# Mutating a minibinder against a Bacteroidales tetratricopeptide repeat protein

Our target is a tetratricopeptide repeat protein from Bacteroidales.

Here is its sequence: MEARYNNIRTLISEEKLEQAIKEIDEIIAQDANQDIAYYLKGNVFRKQQDWQNAINNYSLAIEINPSSPAKDARDMCIEILNFYNTDMYNH

And here is our starting binder: SLEEIIEELKEELRKIKEEMFSIMKKSDKAFDNPEESAREEARRLEEAWRELRKEFREVKREIREAERELRREEREAR

Structure prediction before any mutation:
């Protein structure tokens, strides 16, 4: 499992996001309680600048594991989303 | 003139936005790296983002105030 997650991290860093999502969804289909899978899915959405879906997946990771590294990533995504929603696009 | 001040403030706003986009790119890279130094960098970038967002809001407020004053001057000149 650890090697599989490391391969997914490499796919994400190389912007091969469709391949990464496919692998992540297969893991979740087999076991929906793996916090790391939701964290990595959040990373994919962050790369796509889909801030809301990134936040949603990071929140699932944190719910499963309160010590997840997703917390810092989610906090930044919330800041970015709030800027777009309230400061940049709210005329 | 108020028109010149407004244009200078709009240029400042654009520069702040460019800096915020640069921070967003750096933050994305920092979150790809699991090292503790990268997590510390990510937190530092979030703090910088928050400060720039505060500056963005302040400059936007100054633009609105200057625009309101310009409209008042235009009405009084009629």
């Amino acid at each position: 499992m650890e090697a599989r997650y490391n391969n997914i991290r490499t796919l994400i860093s190389e912007e091969k996001l469709e391949q990464a999502i496919k692998e992540i969804d297969e893991i979740i289909a087999q076991d929906a309680n793996q916090d790391i899978a939701y964290y990595l899915k959040g990373n994919v959405f962050r790369k796509q600048q889909d801030w809301q879906n990134a936040i949603n997946n990071y929140s699932l990771a944190i719910e499963i594991n309160p010590s997840s590294p997703a917390k810092d990533a989610r906090d930044m995504c919330i800041e970015i989303l709030n800027f777009y929603n309230t400061d940049m696009y709210n005329h | 003139s108020l028109e010149e001040i407004i244009e200078e403030l709009k240029e400042e706003l654009r520069k702040i936005k460019e800096e915020m986009f640069s921070i967003m790119k750096k933050s994305d890279k920092a979150f790809d790296n699991p090292e503790e130094s990268a997590r510390e960098e990510a937190r530092r970038l979030e703090e910088a983002w928050r400060e720039l967002r505060k500056e963005f809001r302040e400059v936007k407020r100054e633009i609105r105030e200057a625009e309101r004053e310009l409209r008042r001057e235009e009405r009084e000149a009629r």

All the structures and binding effects we discuss are computed rather than measured, so they may be mistaken.

## Round 1: M24->L, D32->E, R50->K

For this variant, the predicted strength of binding persists. L24 lies against the target's W51 and I80, as methionine did. E32 trades a salt bridge with target R46 for contact with I12 and S13, while K50 loses the bridge to target E79. Gains may offset losses, and the starting binder remains our working design.

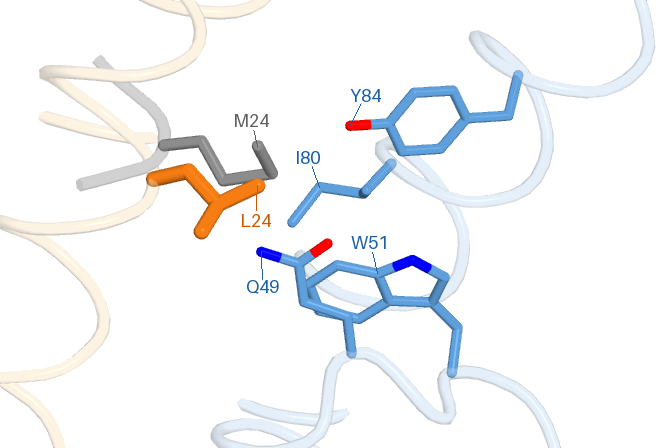
M24->L, with the old side chain gray, the new one orange, and target residues including W51 and I80 blue. Each close-up shows one of several predicted models, with close polar atoms joined by dashes; only those that persist from model to model count as bonds in the text.

## Round 2: F31->I, F56->G, R57->L

Per the model, these mutations probably lower affinity. I31 loses the ring's packing against target R46, D72, A73 and M76. G56 only grazes target F83, L57 cannot bridge to target D87, and the binder shifts. Any of these losses could matter, and we keep none of the mutations.

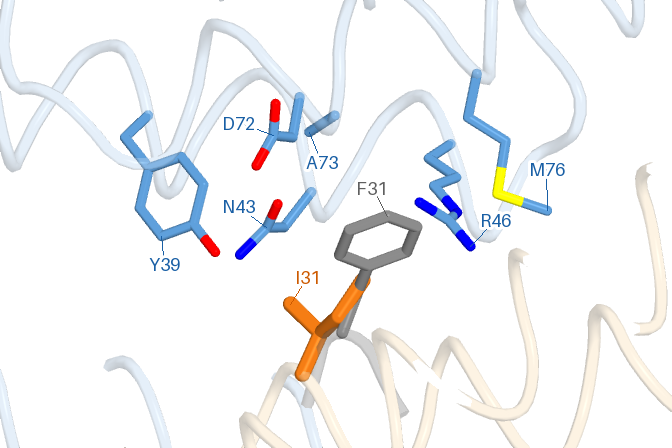
F31->I beside target R46, D72, A73 and M76.

## Round 3: E46->F

The thing to know about E46->F is that it strengthens the predicted interaction. The glutamate sat near the target's acidic D75 and E79, whereas phenylalanine rests against target M76, E79 and I80. Replacing charge repulsion with nonpolar packing likely explains the gain. This becomes our working design.

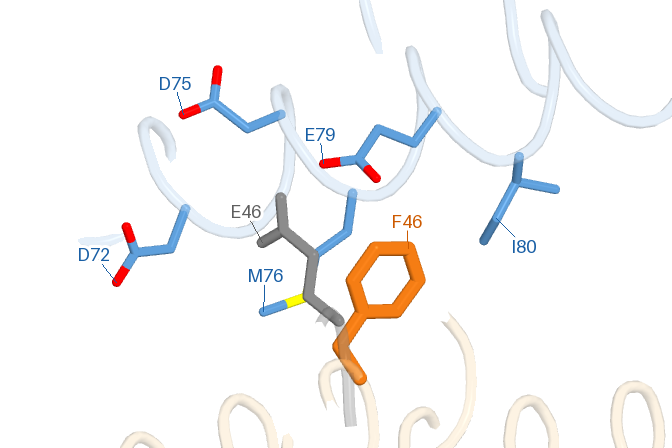
E46->F beside target D75, M76, E79 and I80.

## Round 4: F31->W, D32->A, K60->L

Here the modelled strength of binding shrinks. W31 adds contact with target D72, but A32 gives up the salt bridge to target K47, and L60 loses the hydrogen bond to target D87's backbone. Those polar losses may outweigh the added packing. We leave this variant behind.

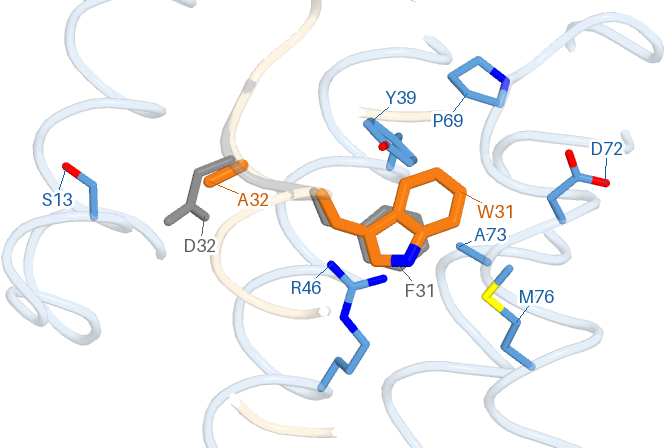
F31->W and D32->A near target S13, R46 and D72.

## Round 5: F46->Y

By the model's account, F46->Y probably lowers affinity. The ring still touches target M76 and E79 but exchanges I80 for D75. Perhaps the hydroxyl draws it away from nonpolar surface, so we keep phenylalanine.

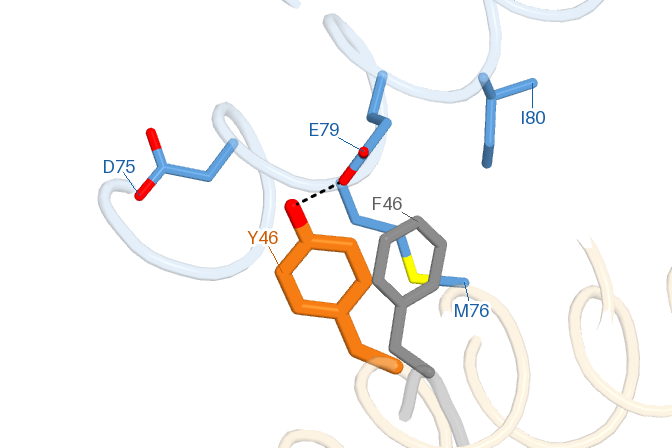
F46->Y among target D75, M76, E79 and I80.

## Round 6: M24->E

Notice that M24->E leaves the predicted interaction about where it was. Glutamate stays against target I80, loses W51 and gains a hydrogen bond to Y84. That looks like an even trade, and the working design stands.

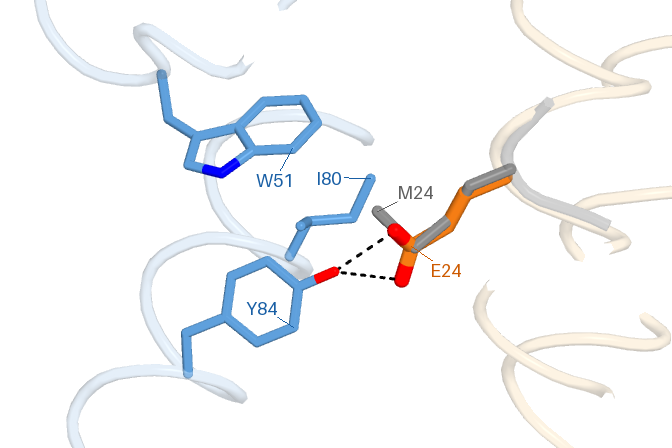
M24->E beside target W51, I80 and Y84.

## Round 7: L13->I, D28->N, A42->F

For this trio, computed binding strength holds. Binder position 13 makes no steady target contact either way, and N28 replaces a salt bridge to target R46 with a hydrogen bond. F42 reaches target D72 and M76, but binder F46 slips off target I80, so packing seems merely redistributed. Nothing carries forward.

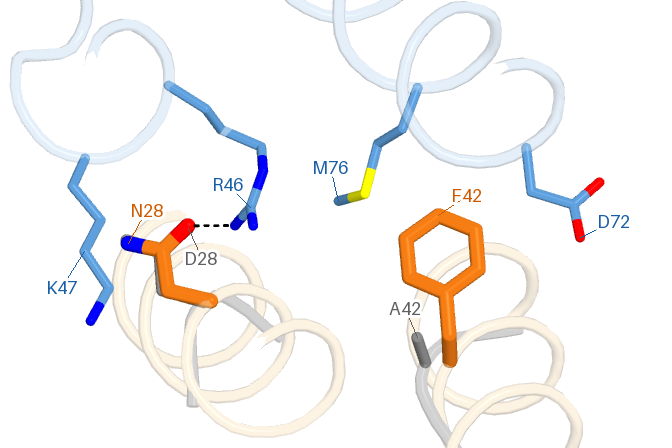
D28->N and A42->F with target R46, K47, D72 and M76.

## Round 8: M24->E, F31->L, D32->L

Per the model, this combination probably boosts affinity. L32 exchanges the salt bridge to target K47 for nonpolar contact with I12, and L31 stays against target R46 and A73. Backbone hydrogen bonds now link binder positions 24, 31 and 32 to target R46, Y39 and R9, respectively, suggesting a closer fit.

Since M24->E alone was neutral, the leucines likely contribute, though we cannot separate their effects. All three enter the working design.

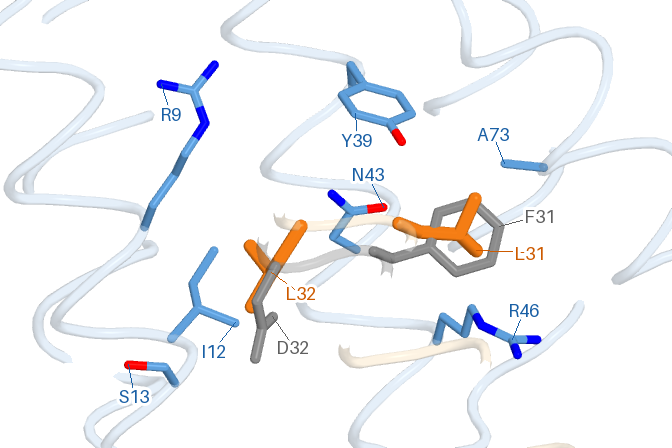
F31->L and D32->L near target R9, I12, Y39 and R46.

## Round 9: L32->R, R43->E, F46->R

The point about these mutations is that they greatly weaken the predicted interaction. R32 leaves target I12 and S13 and brings positive charge near K47. E43 loses the salt bridge to target D72, and the binder's new R46 keeps only target M76. Mismatched charge and lost packing plausibly add up, and we discard the set.

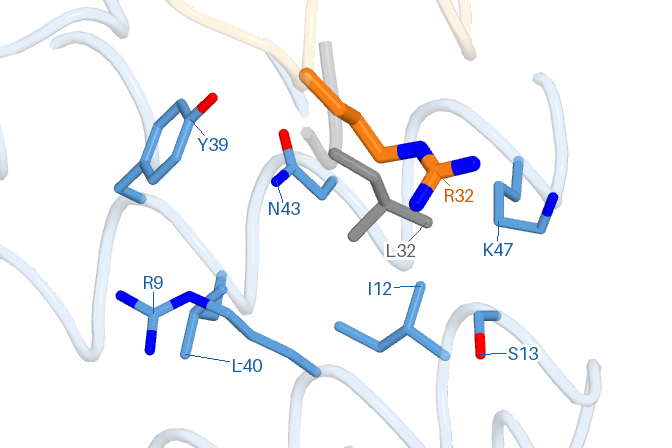
L32->R near target I12, S13, N43 and K47.

## Round 10: L32->V

With L32->V, the expected strength of binding persists. Valine leans on target R9 instead of I12 and S13 and preserves the backbone hydrogen bond to R9. A smaller aliphatic side chain seems acceptable, but leucine stays.

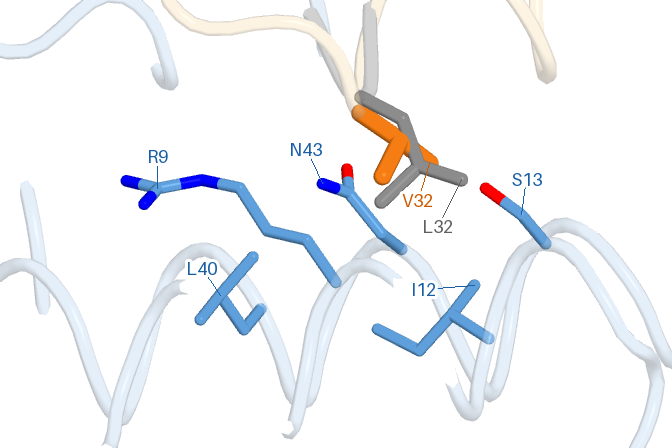
L32->V beside target R9, I12 and S13.

## Round 11: E24->V, L32->Q, R43->H

The model says these probably reduce affinity. V24 cannot hydrogen-bond to target Y84, Q32 loses the backbone link to target R9, and H43 meets target D72 with a hydrogen bond in place of a salt bridge. Each could cost something, so the working design is unchanged.

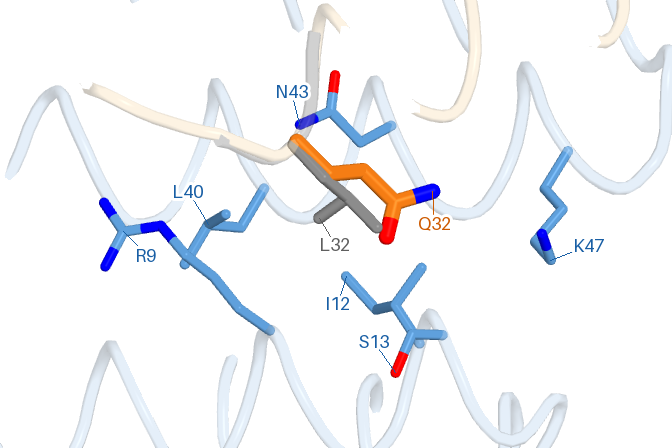
L32->Q beside target R9, I12 and S13.

## Round 12: L31->F, R39->M, A42->R

What matters about this set is that it leaves the modelled interaction essentially alone. F31 adds contact with target D72, M39 lets go of target P69, and R42 only brushes that proline. The changes may cancel, and we adopt none.

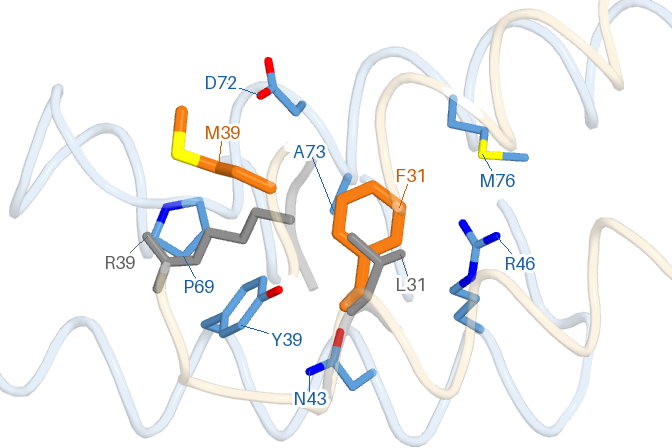
L31->F and R39->M near target Y39, P69 and D72.

## Round 13: L32->M, P34->S, R50->P

For this variant, predicted binding strength falls. M32 loses the backbone bond to target R9, and S34 scarcely reaches that arginine, where proline packed. P50 removes a salt bridge to target E79 and may also distort the binder's second helix. We set these aside.

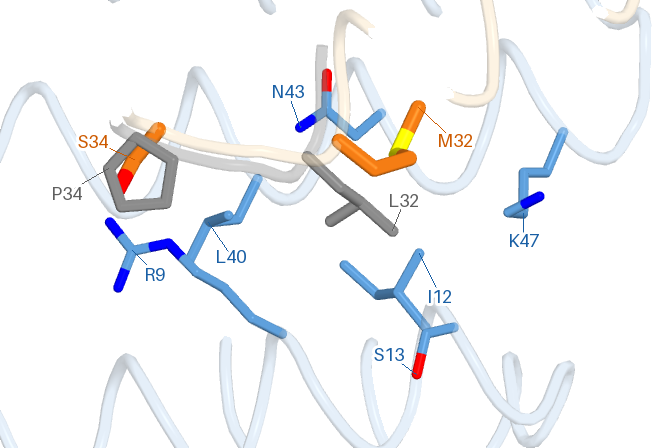
L32->M and P34->S near target R9, I12 and N43.

## Round 14: D28->E, P34->E, R39->W

Per the model, these probably lower affinity. E28 and E34 gain salt bridges to target K47 and R9, respectively, and W39 spreads from target P69 onto Y39 and D72. Although binder L32 loses its backbone bond to target R9, the contacts don't readily explain the result. We keep the working design.

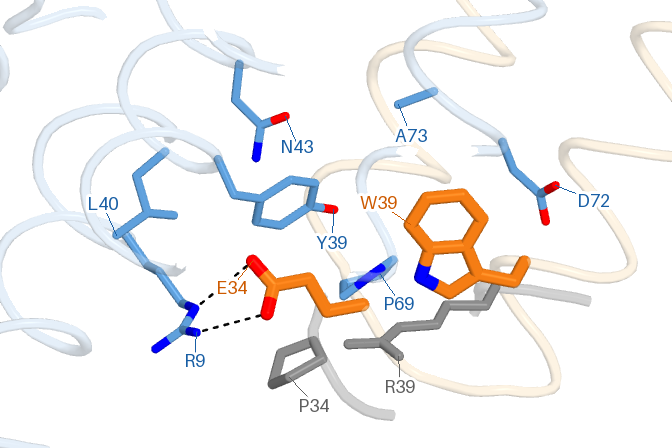
R39->W and P34->E near target R9, Y39, P69 and D72.

## Round 15: F21->R, D28->N, F56->E

Together, these leave the computed interaction much the same. R21 finds target Q49, and N28 hydrogen-bonds to target R46, where earlier contacts were faint. E56 retains target F83 but puts negative charge near D87, perhaps cancelling those gains. The working design stands.

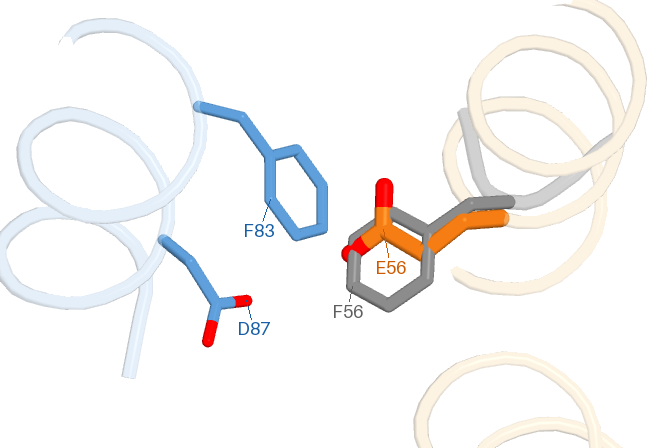
F56->E beside target F83 and D87.

## Round 16: K17->V, F21->R, S27->I

For this variant, the predicted strength of binding grows. V17 keeps lysine's contact with target M88. R21 packs against and hydrogen-bonds to target Y84, which phenylalanine only skimmed, and I27 settles onto target R46, which serine hardly reached. The binder's first helix may sit more snugly, though no single mutation can claim the credit. We keep all three.

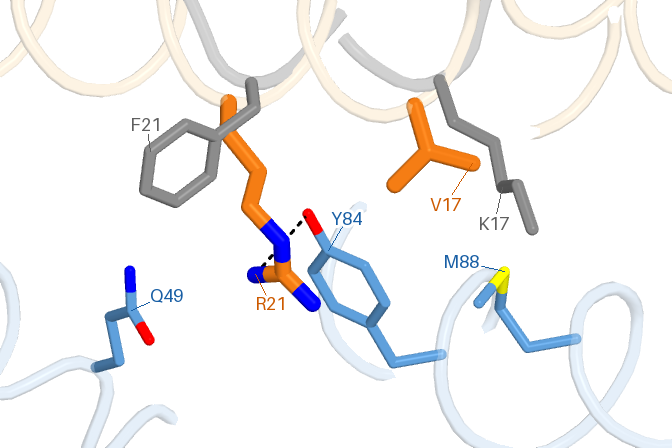
F21->R and K17->V with target Q49, Y84 and M88.

## What this target wants

Our best design combines rounds 3, 8 and 16, and is predicted to bind far better than the start, with a confidently modelled interface.

Here is its sequence: SLEEIIEELKEELRKIVEEMRSIEKKIDKALLNPEESAREEARRLFEAWRELRKEFREVKREIREAERELRREEREAR

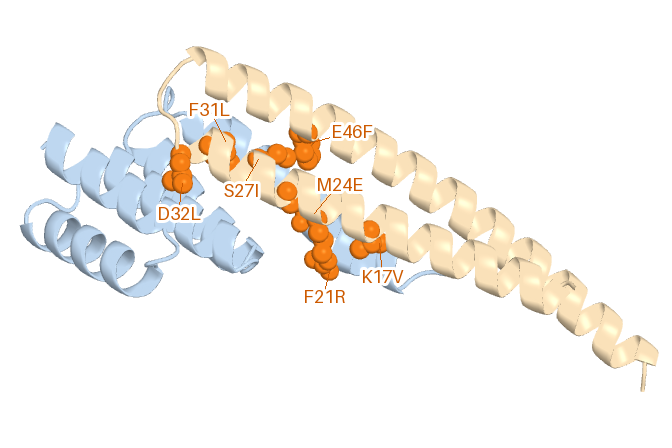
The final complex, with the target pale blue, the binder pale orange, and side chains that differ from the start as orange spheres.

The predictions favor a nonpolar core, with binder M20, F46, W49 and F56 covering target M76, I80 and F83. Our clearest lesson is binder position 46, where phenylalanine outperforms both glutamate and tyrosine.

Along the binder's first helix, they favor aliphatic side chains at 17, 27, 31 and 32, hydrogen-bonding partners for target Y84 at 21 and 24, and backbone bonds to target R9, Y39 and R46. Most of that evidence comes from combined mutations.

Along the second helix, they favor arginines at 43, 50, 53 and 57 facing target D72, E79 and D87, with binder K60 reaching that last aspartate's backbone. They argue against stripping away large packing side chains, putting proline within a helix, or crowding like charges together at the interface.